The target is a cyanobacterial HTH hxlR-type domain-containing protein: MNINKSCSNHDSNHPKQQFDQNYPIEYTIDLIGSKWSIGILRELLNGNRRTHQLTKALPGISSKILTLRLRTLEKHGIIQRKVYPEIPPHVEYSLTEKGRELQPVIAILKQVGQRLLSQEDAFCPLKMNAKVT

The starting design is a minibinder of 93 residues: NEEEEEEEIREVVEELKSVKSGAIEKLEKGEISKEEVAKELLAALEKNKEAIKEVEPEESEELFDILAEMMDVIEEGLGMNEYVEAYLEALFN

Here is the predicted structure of the unmutated complex.
């Protein structure tokens, strides 16, 4: 929603914000920011990927949207693009060291998602519930 | 024809850069809000959508650089990533 990236705190308002430079959750969210970016990161944690491999792994993404998200991640220093000078040449994407710091975030998102999805079946059986069928 | 397409793409890139720079300058002067910047950038994308739709990423890295920059600004101005993703899907579908 509205991420307050500049809490120039204490000069105008005051909750006692002792963490002007310490918005680490918001910083991390800004680094990855979109659902497609999370999917890209998840794939690259499993190995280097060419563009078409990423498209195939992310159903519904167009190549143009994929390119825009890859450029954003590259500009943020999270991934790197490598051109192999073979014939024919090809391009691979991989995580940088900075990008690999996101591995625990992806792992915990998966764990929590799996648990919540299990509760969704118990809570809201809209998908395919024998009670509704 | 590739030469006509390349020149058209270059003109679009220059226009998008100019609109972005002008909107940011107005924002820094306090003349418009972040939301108004986002609306100006979206209008520029809409104006050029047919030319943008046809460009493959390998045809113009500069176009996709400016598009990525504009999307970041639009997301900040609207405060909603879902809107930008929906717009991109409509633009590139």

The site centres on a target helix where hydrophobic Ile65 and Leu68 lie among positively charged Lys64, Arg69, Arg71 and Lys75. The binder meets it mainly with helices 3 and 4, using Phe64, Leu88 and Phe92 to cover the hydrophobic patch and acidic residues to form salt bridges around it. All structures and binding outcomes here are computed predictions, not experimental measurements. Each candidate is made from the best design so far, the incumbent, and compared with it.

Is the interaction likely to be reinforced by mutating binder aspartate 72 to glutamate? No, it is likely left as is. Asp72, in helix 3, only grazes target Thr72 and His76. The longer glutamate reaches a hydrogen bond with that histidine, to no evident advantage, and the starting design stays.

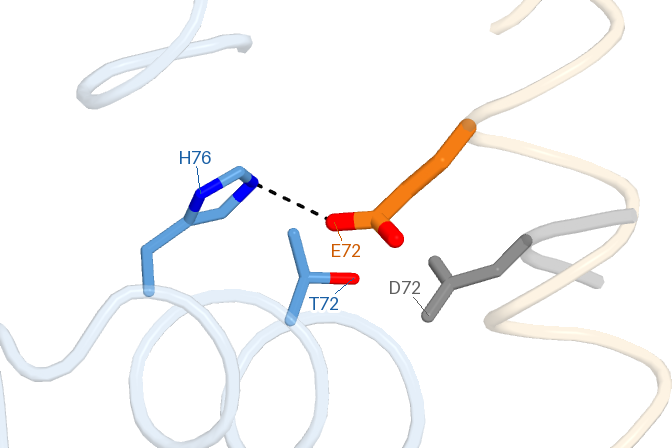
Aspartate 72 to glutamate beside target Thr72 and His76, with the old side chain gray, the new one orange and target residues blue. Throughout, dashed lines are the polar contacts of just the one model drawn; the text counts only contacts that most of the models share.

Is the variant taking binder aspartate 72 to histidine predicted to improve on the incumbent? No, they are roughly equal. The ring rests against target Lys75 and His76, more contact than aspartate makes, but the mutation is not kept.

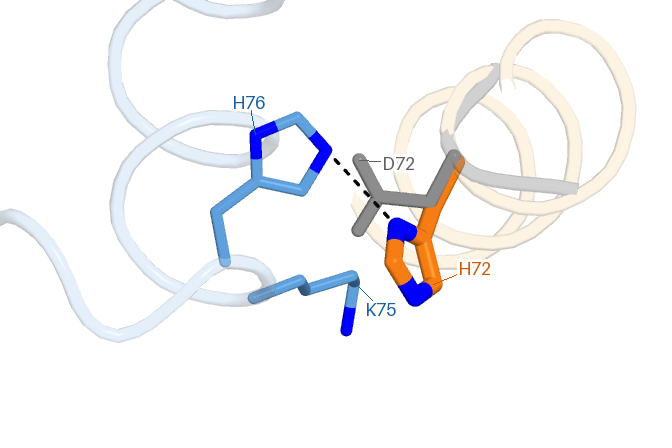
Aspartate 72 to histidine near target Lys75 and His76, with the old binder overlaid on the new pose.

Would changing binder phenylalanine 64 to tryptophan, glycine 79 to leucine and phenylalanine 92 to tyrosine tighten or loosen the grip? Loosen it, by prediction. The phenylalanines, in helices 3 and 4, both cover target Lys64 and Leu68, while the loop glycine has no lasting contact. Larger or more polar rings may fit poorly, but the candidate cannot be placed reliably and no mutation can be singled out.

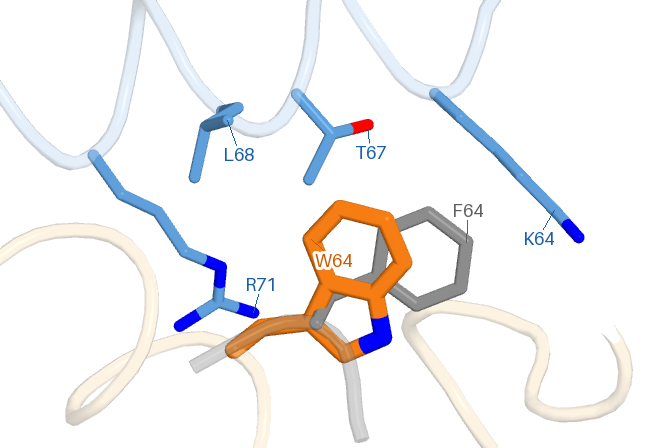
Phenylalanine 64 to tryptophan among target Lys64, Thr67, Leu68 and Arg71.

What does mutating binder leucine 67 to arginine do to the interaction? It greatly loosens the predicted interaction, leaving no dependable pose. This helix 3 leucine merely brushes target Leu68, so lost contact explains little. A positive charge may be unwelcome beside this basic site, or may disturb the binder's own packing.

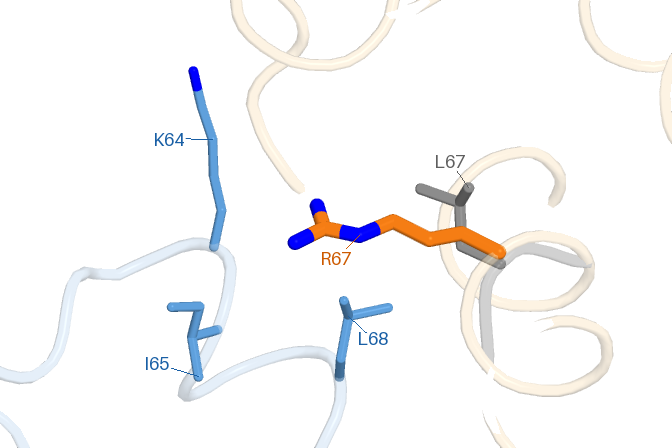
Leucine 67 to arginine, overlaid on the earlier pose, near target Lys64, Ile65 and Leu68.

Is binding likely to be reinforced by changing binder glutamate 76 to lysine, leucine 88 to lysine and phenylalanine 92 to tyrosine? No, it is likely undermined severely, and the pose becomes uncertain. Glu76 in helix 3 has no steady partner, but in helix 4, Leu88 and Phe92 both lie against target Leu68. Bringing charge and polarity to that patch is a plausible cause, though the effects are not separated.

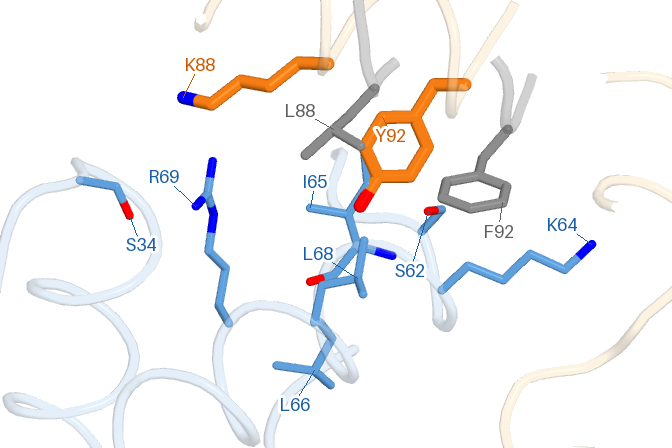
Phenylalanine 92 to tyrosine and leucine 88 to lysine, overlaid on the earlier pose, around target Lys64, Ile65, Leu68 and Arg69.

Is a candidate taking binder glutamate 56 to lysine, glutamate 75 to tyrosine and glutamate 85 to valine predicted to be an improvement? No, it is a step backward, with no trustworthy pose. Loop residue Glu56 skims target Ser63 and Lys64, whereas Glu75 in helix 3 and Glu85 in helix 4 both form salt bridges with target Arg69. Depriving that arginine of both partners probably contributes.

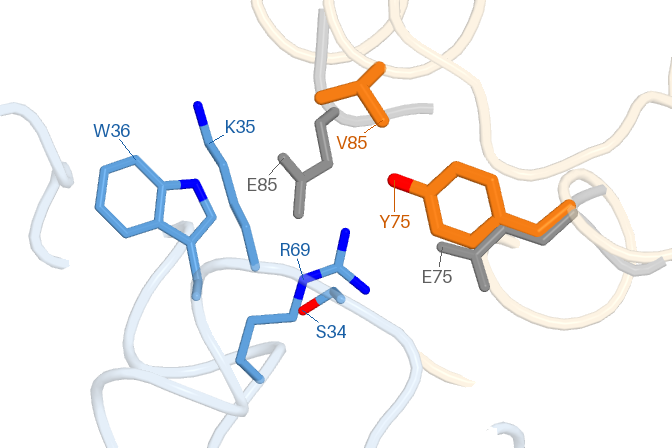
Glutamate 85 to valine and glutamate 75 to tyrosine, overlaid on the earlier pose, near target Ser34, Lys35, Trp36 and Arg69.

Would mutating binder leucine 88 to alanine tighten or loosen the grip? It is predicted to loosen it, and the placement becomes unclear. Leucine reaches target Leu68, and a methyl group is presumably too short to keep that hydrophobic contact.

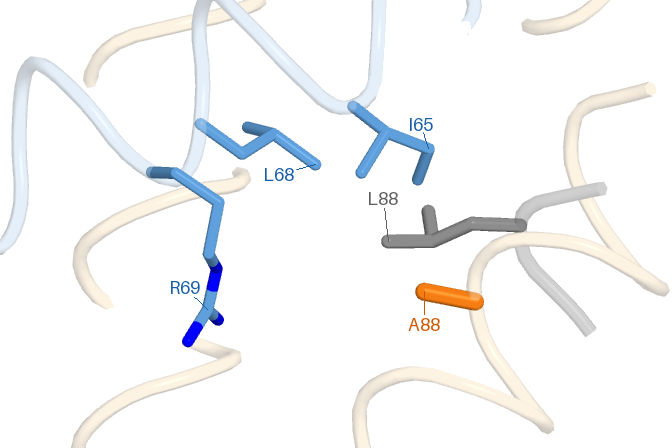
Leucine 88 to alanine near target Ile65, Leu68 and Arg69.

What does changing binder glutamate 89 to serine do? It loosens the modelled interaction and leaves the pose in doubt. This helix 4 glutamate leans on target Ile65 without forming a salt bridge, so its value may lie in a length that serine lacks.

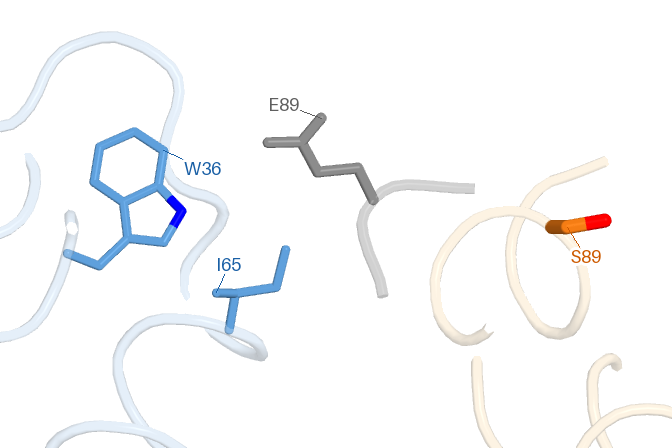
Glutamate 89 to serine, overlaid on the earlier pose, near target Trp36 and Ile65.

Is the interaction likely to be reinforced by mutating binder glutamate 76 to lysine alone? Yes, likely reinforced by a wide margin, and this candidate replaces the starting design as incumbent. Where glutamate has no stable contact, lysine lies against target Phe19. The pose shifts, and binder Met71 settles onto target Leu68 and Arg69, so the benefit may come partly from reseating helix 3. The earlier loss with this same lysine now points to its companion mutations at binder positions 88 and 92.

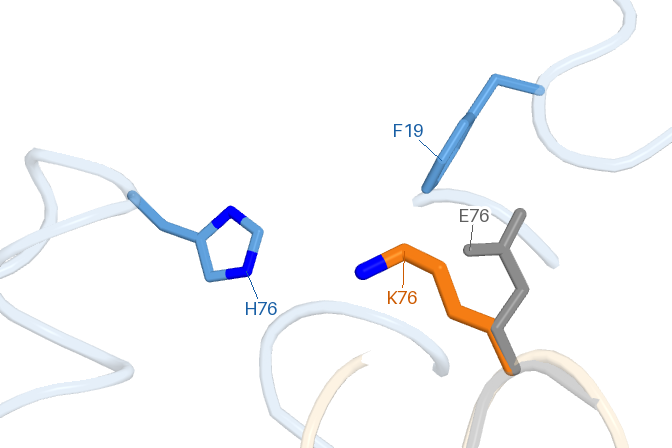
Glutamate 76 to lysine near target Phe19 and His76, with the old binder overlaid on the new pose.

Is changing binder valine 55 to leucine, glutamate 61 to aspartate and phenylalanine 64 to tyrosine predicted to improve on the incumbent? No, the result is roughly equal, and none is kept. Loop residue 55 still grazes target Lys64. In helix 3, aspartate retains the salt bridge to target Arg71 and adds a backbone hydrogen bond, while tyrosine covers the same residues as phenylalanine. These conservative mutations seem to preserve each role.

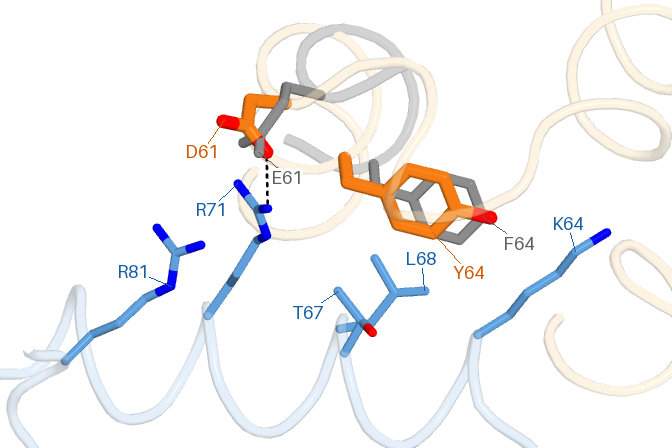
Phenylalanine 64 to tyrosine and glutamate 61 to aspartate near target Lys64, Thr67, Leu68, Arg71 and Arg81.

Would changing binder glutamate 61 to lysine, aspartate 72 to asparagine and glutamate 75 to glutamine tighten or loosen the grip? Loosen it sharply, the prediction says, with no reliable pose. In the incumbent, the glutamates pair with target Arg71 and Arg69, and the aspartate hydrogen-bonds to target His76. Removing these acids and adding a lysine probably spoils the charge match.

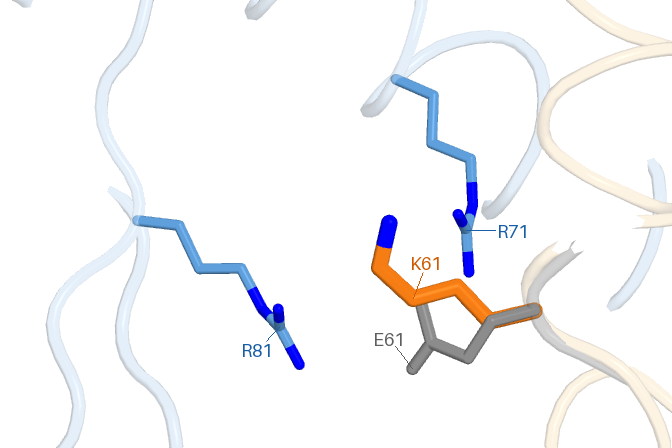
Glutamate 61 to lysine, overlaid on the earlier pose, near target Arg71 and Arg81.

What does mutating binder glutamate 75 to phenylalanine do? It greatly loosens the computed interaction, and no convincing pose emerges. A neutral ring cannot replace the salt bridge to target Arg69, and this lone mutation suggests that the pairing matters.

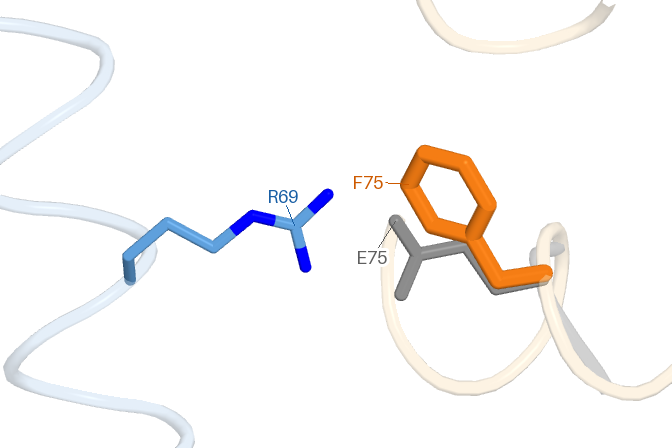
Glutamate 75 to phenylalanine, overlaid on the earlier pose, beside target Arg69.

Is binding likely to be reinforced by changing binder lysine 53 to glycine, methionine 71 to arginine and phenylalanine 92 to serine? No, it is likely undermined badly, with the placement unresolved. Lys53 in helix 2 makes a backbone hydrogen bond with target Lys64, while binder Met71 and Phe92 cover target Leu68. Glycine could destabilize the helix, arginine could repel target Arg69, and serine could expose the hydrophobic patch; their shares are unknown.

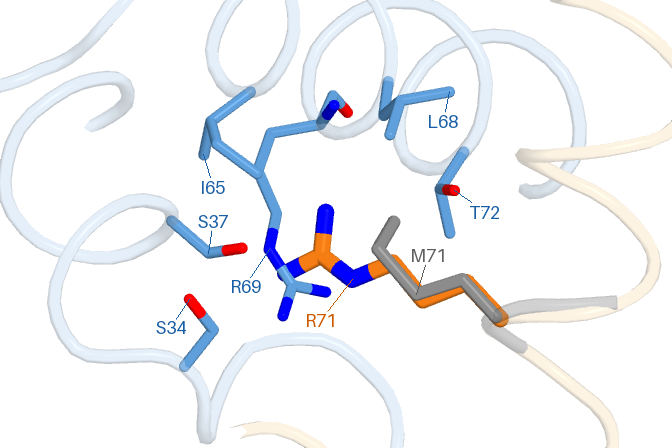
Methionine 71 to arginine, overlaid on the earlier pose, near target Ser34, Ile65, Leu68 and Arg69.

Is the variant taking binder aspartate 72 to tyrosine predicted to improve on the incumbent? Yes, it is an improvement, carried forward with Lys76. Tyrosine gives up the hydrogen bond to target His76 but spreads across target Asp30, Thr72 and His76. A broad, uncharged side chain may suit this spot better than an acid near another acid.

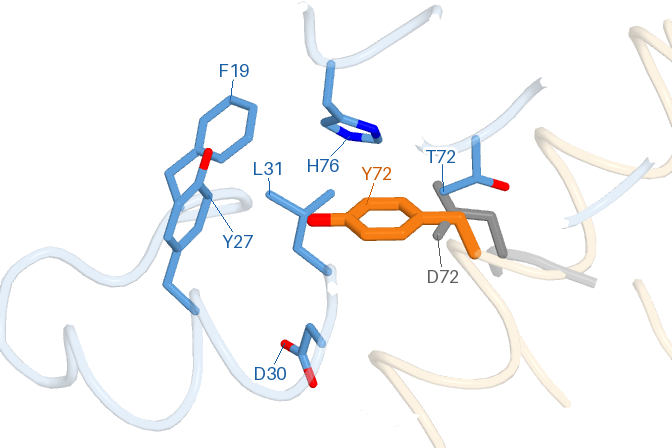
Aspartate 72 to tyrosine among target Phe19, Asp30, Thr72 and His76.

Would changing binder isoleucine 52 to aspartate, tyrosine 72 to asparagine and methionine 80 to arginine tighten or loosen the grip? It is expected to loosen it. Each gains a hydrogen bond, to target Lys64, Thr72 and Asp30 respectively. However, tyrosine's broad contact goes, and the loop arginine, replacing a methionine that rests on target Gly33 and Ser34, brings positive charge near target Arg69. Binder Glu61 and Glu85 also lose their salt bridges. These costs apparently outweigh the new bonds.

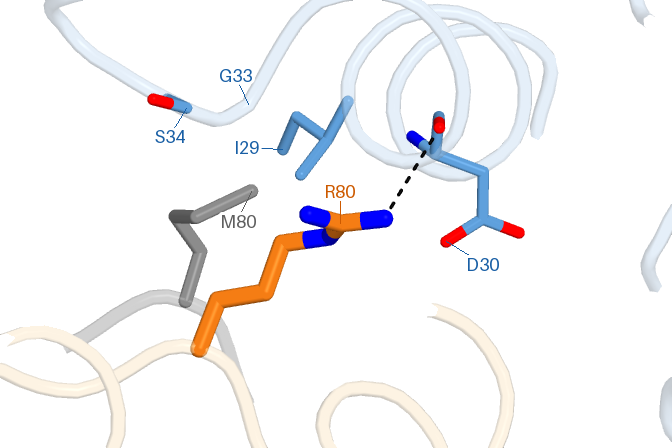
Methionine 80 to arginine near target Ile29, Asp30, Gly33 and Ser34.

What does mutating binder glutamate 56 to isoleucine do? It loosens the predicted interaction greatly. Glancing contacts with target Ser63 and Lys64 vanish and binder Pro57 leaves that lysine, although binder Leu67 and Phe92 gain contacts. This hardly explains so large a loss; longer-range charge attraction or loop shape may be involved.

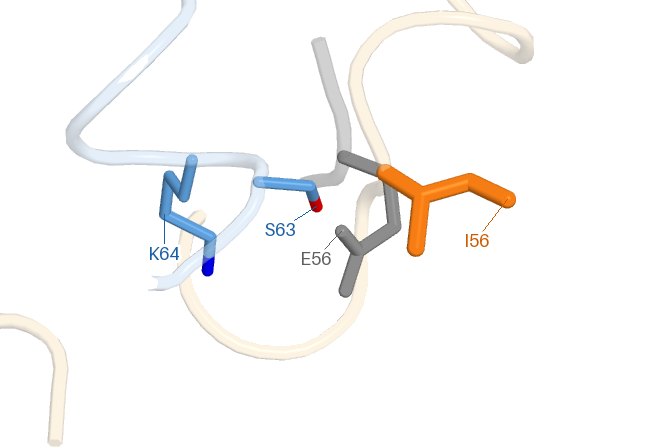
Glutamate 56 to isoleucine near target Ser63 and Lys64.

Is the interaction likely to be reinforced by changing binder tyrosine 72 to valine? No, it is likely left as is, and tyrosine stays. Valine touches only target His76, and the pose shifts. Binder Phe64 and Ala68 leave target Leu68, while binder Glu56 and Asp65 gain salt bridges to target Lys64 and Lys75. These may compensate, so the ring appears dispensable.

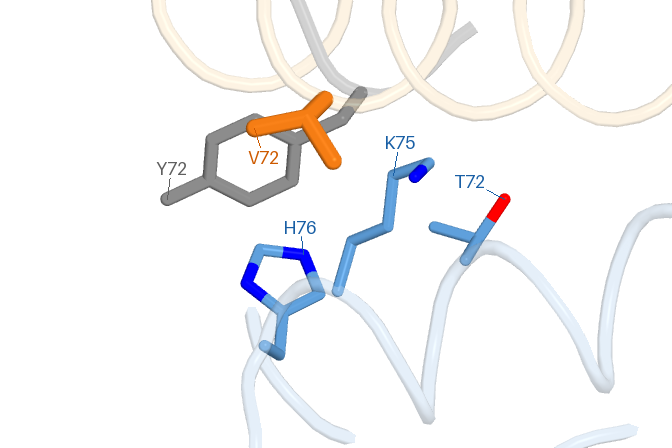
Tyrosine 72 to valine near target Thr72, Lys75 and His76, with the old binder overlaid on the new pose.

Is a candidate taking binder aspartate 65 to glutamine, methionine 80 to histidine and phenylalanine 92 to leucine predicted to be an improvement? Yes, and it becomes the incumbent. Histidine keeps methionine's contact with target Gly33, reaches target Ile29 and hydrogen-bonds to target Asp30. Glutamine, in helix 3, surrenders a salt bridge to target Arg71, and leucine retains only the contact with target Leu68. Histidine is a tempting explanation, but no candidate isolates it.

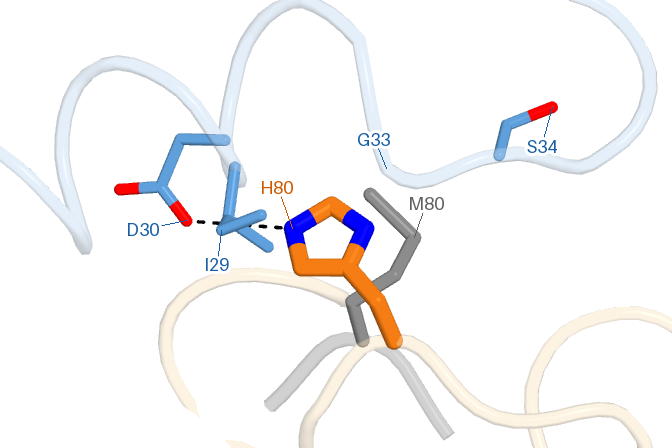
Methionine 80 to histidine near target Ile29, Asp30, Gly33 and Ser34.

The best design overall, predicted to bind far better than the start, carries Gln65, Tyr72, Lys76, His80 and Leu92: NEEEEEEEIREVVEELKSVKSGAIEKLEKGEISKEEVAKELLAALEKNKEAIKEVEPEESEELFQILAEMMYVIEKGLGHNEYVEAYLEALLN

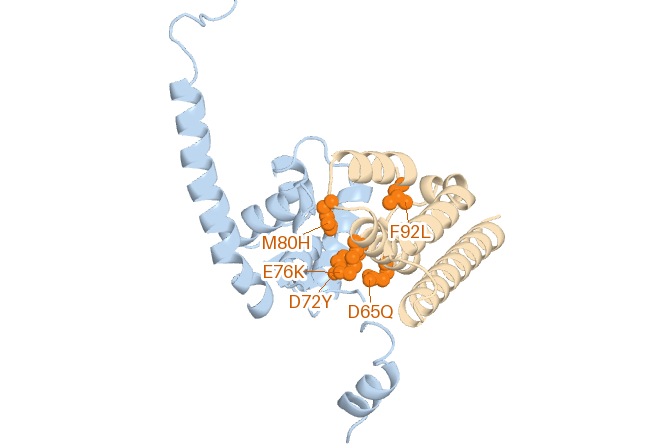
The whole final complex, with the target pale blue, the binder pale orange and side chains that differ from the start as orange spheres.

Against this target, the predictions favor hydrophobic cover for target Leu68 and its neighbours: phenylalanine or tyrosine at binder position 64, methionine at 71, and leucine or phenylalanine at 92, with the leucines at 67 and 88 preserved. Around that centre they favor acids, with binder Glu61 facing target Arg71 and Arg81, binder Glu69 facing target Lys75, and binder Glu75 and Glu85 sharing target Arg69. Binder Glu56 and Glu89 are also worth retaining.

The edge at target Phe19 and Asp30 calls for different chemistry. There the predictions favor binder Lys76, which in the final complex touches both and forms a salt bridge with the aspartate, an uncharged tyrosine or valine at binder position 72, and possibly histidine at 80. They disfavor putting positive charge beside the hydrophobic centre or the target's arginines, shortening binder residues 88 or 89, and taking away the acidic partners of target Arg69.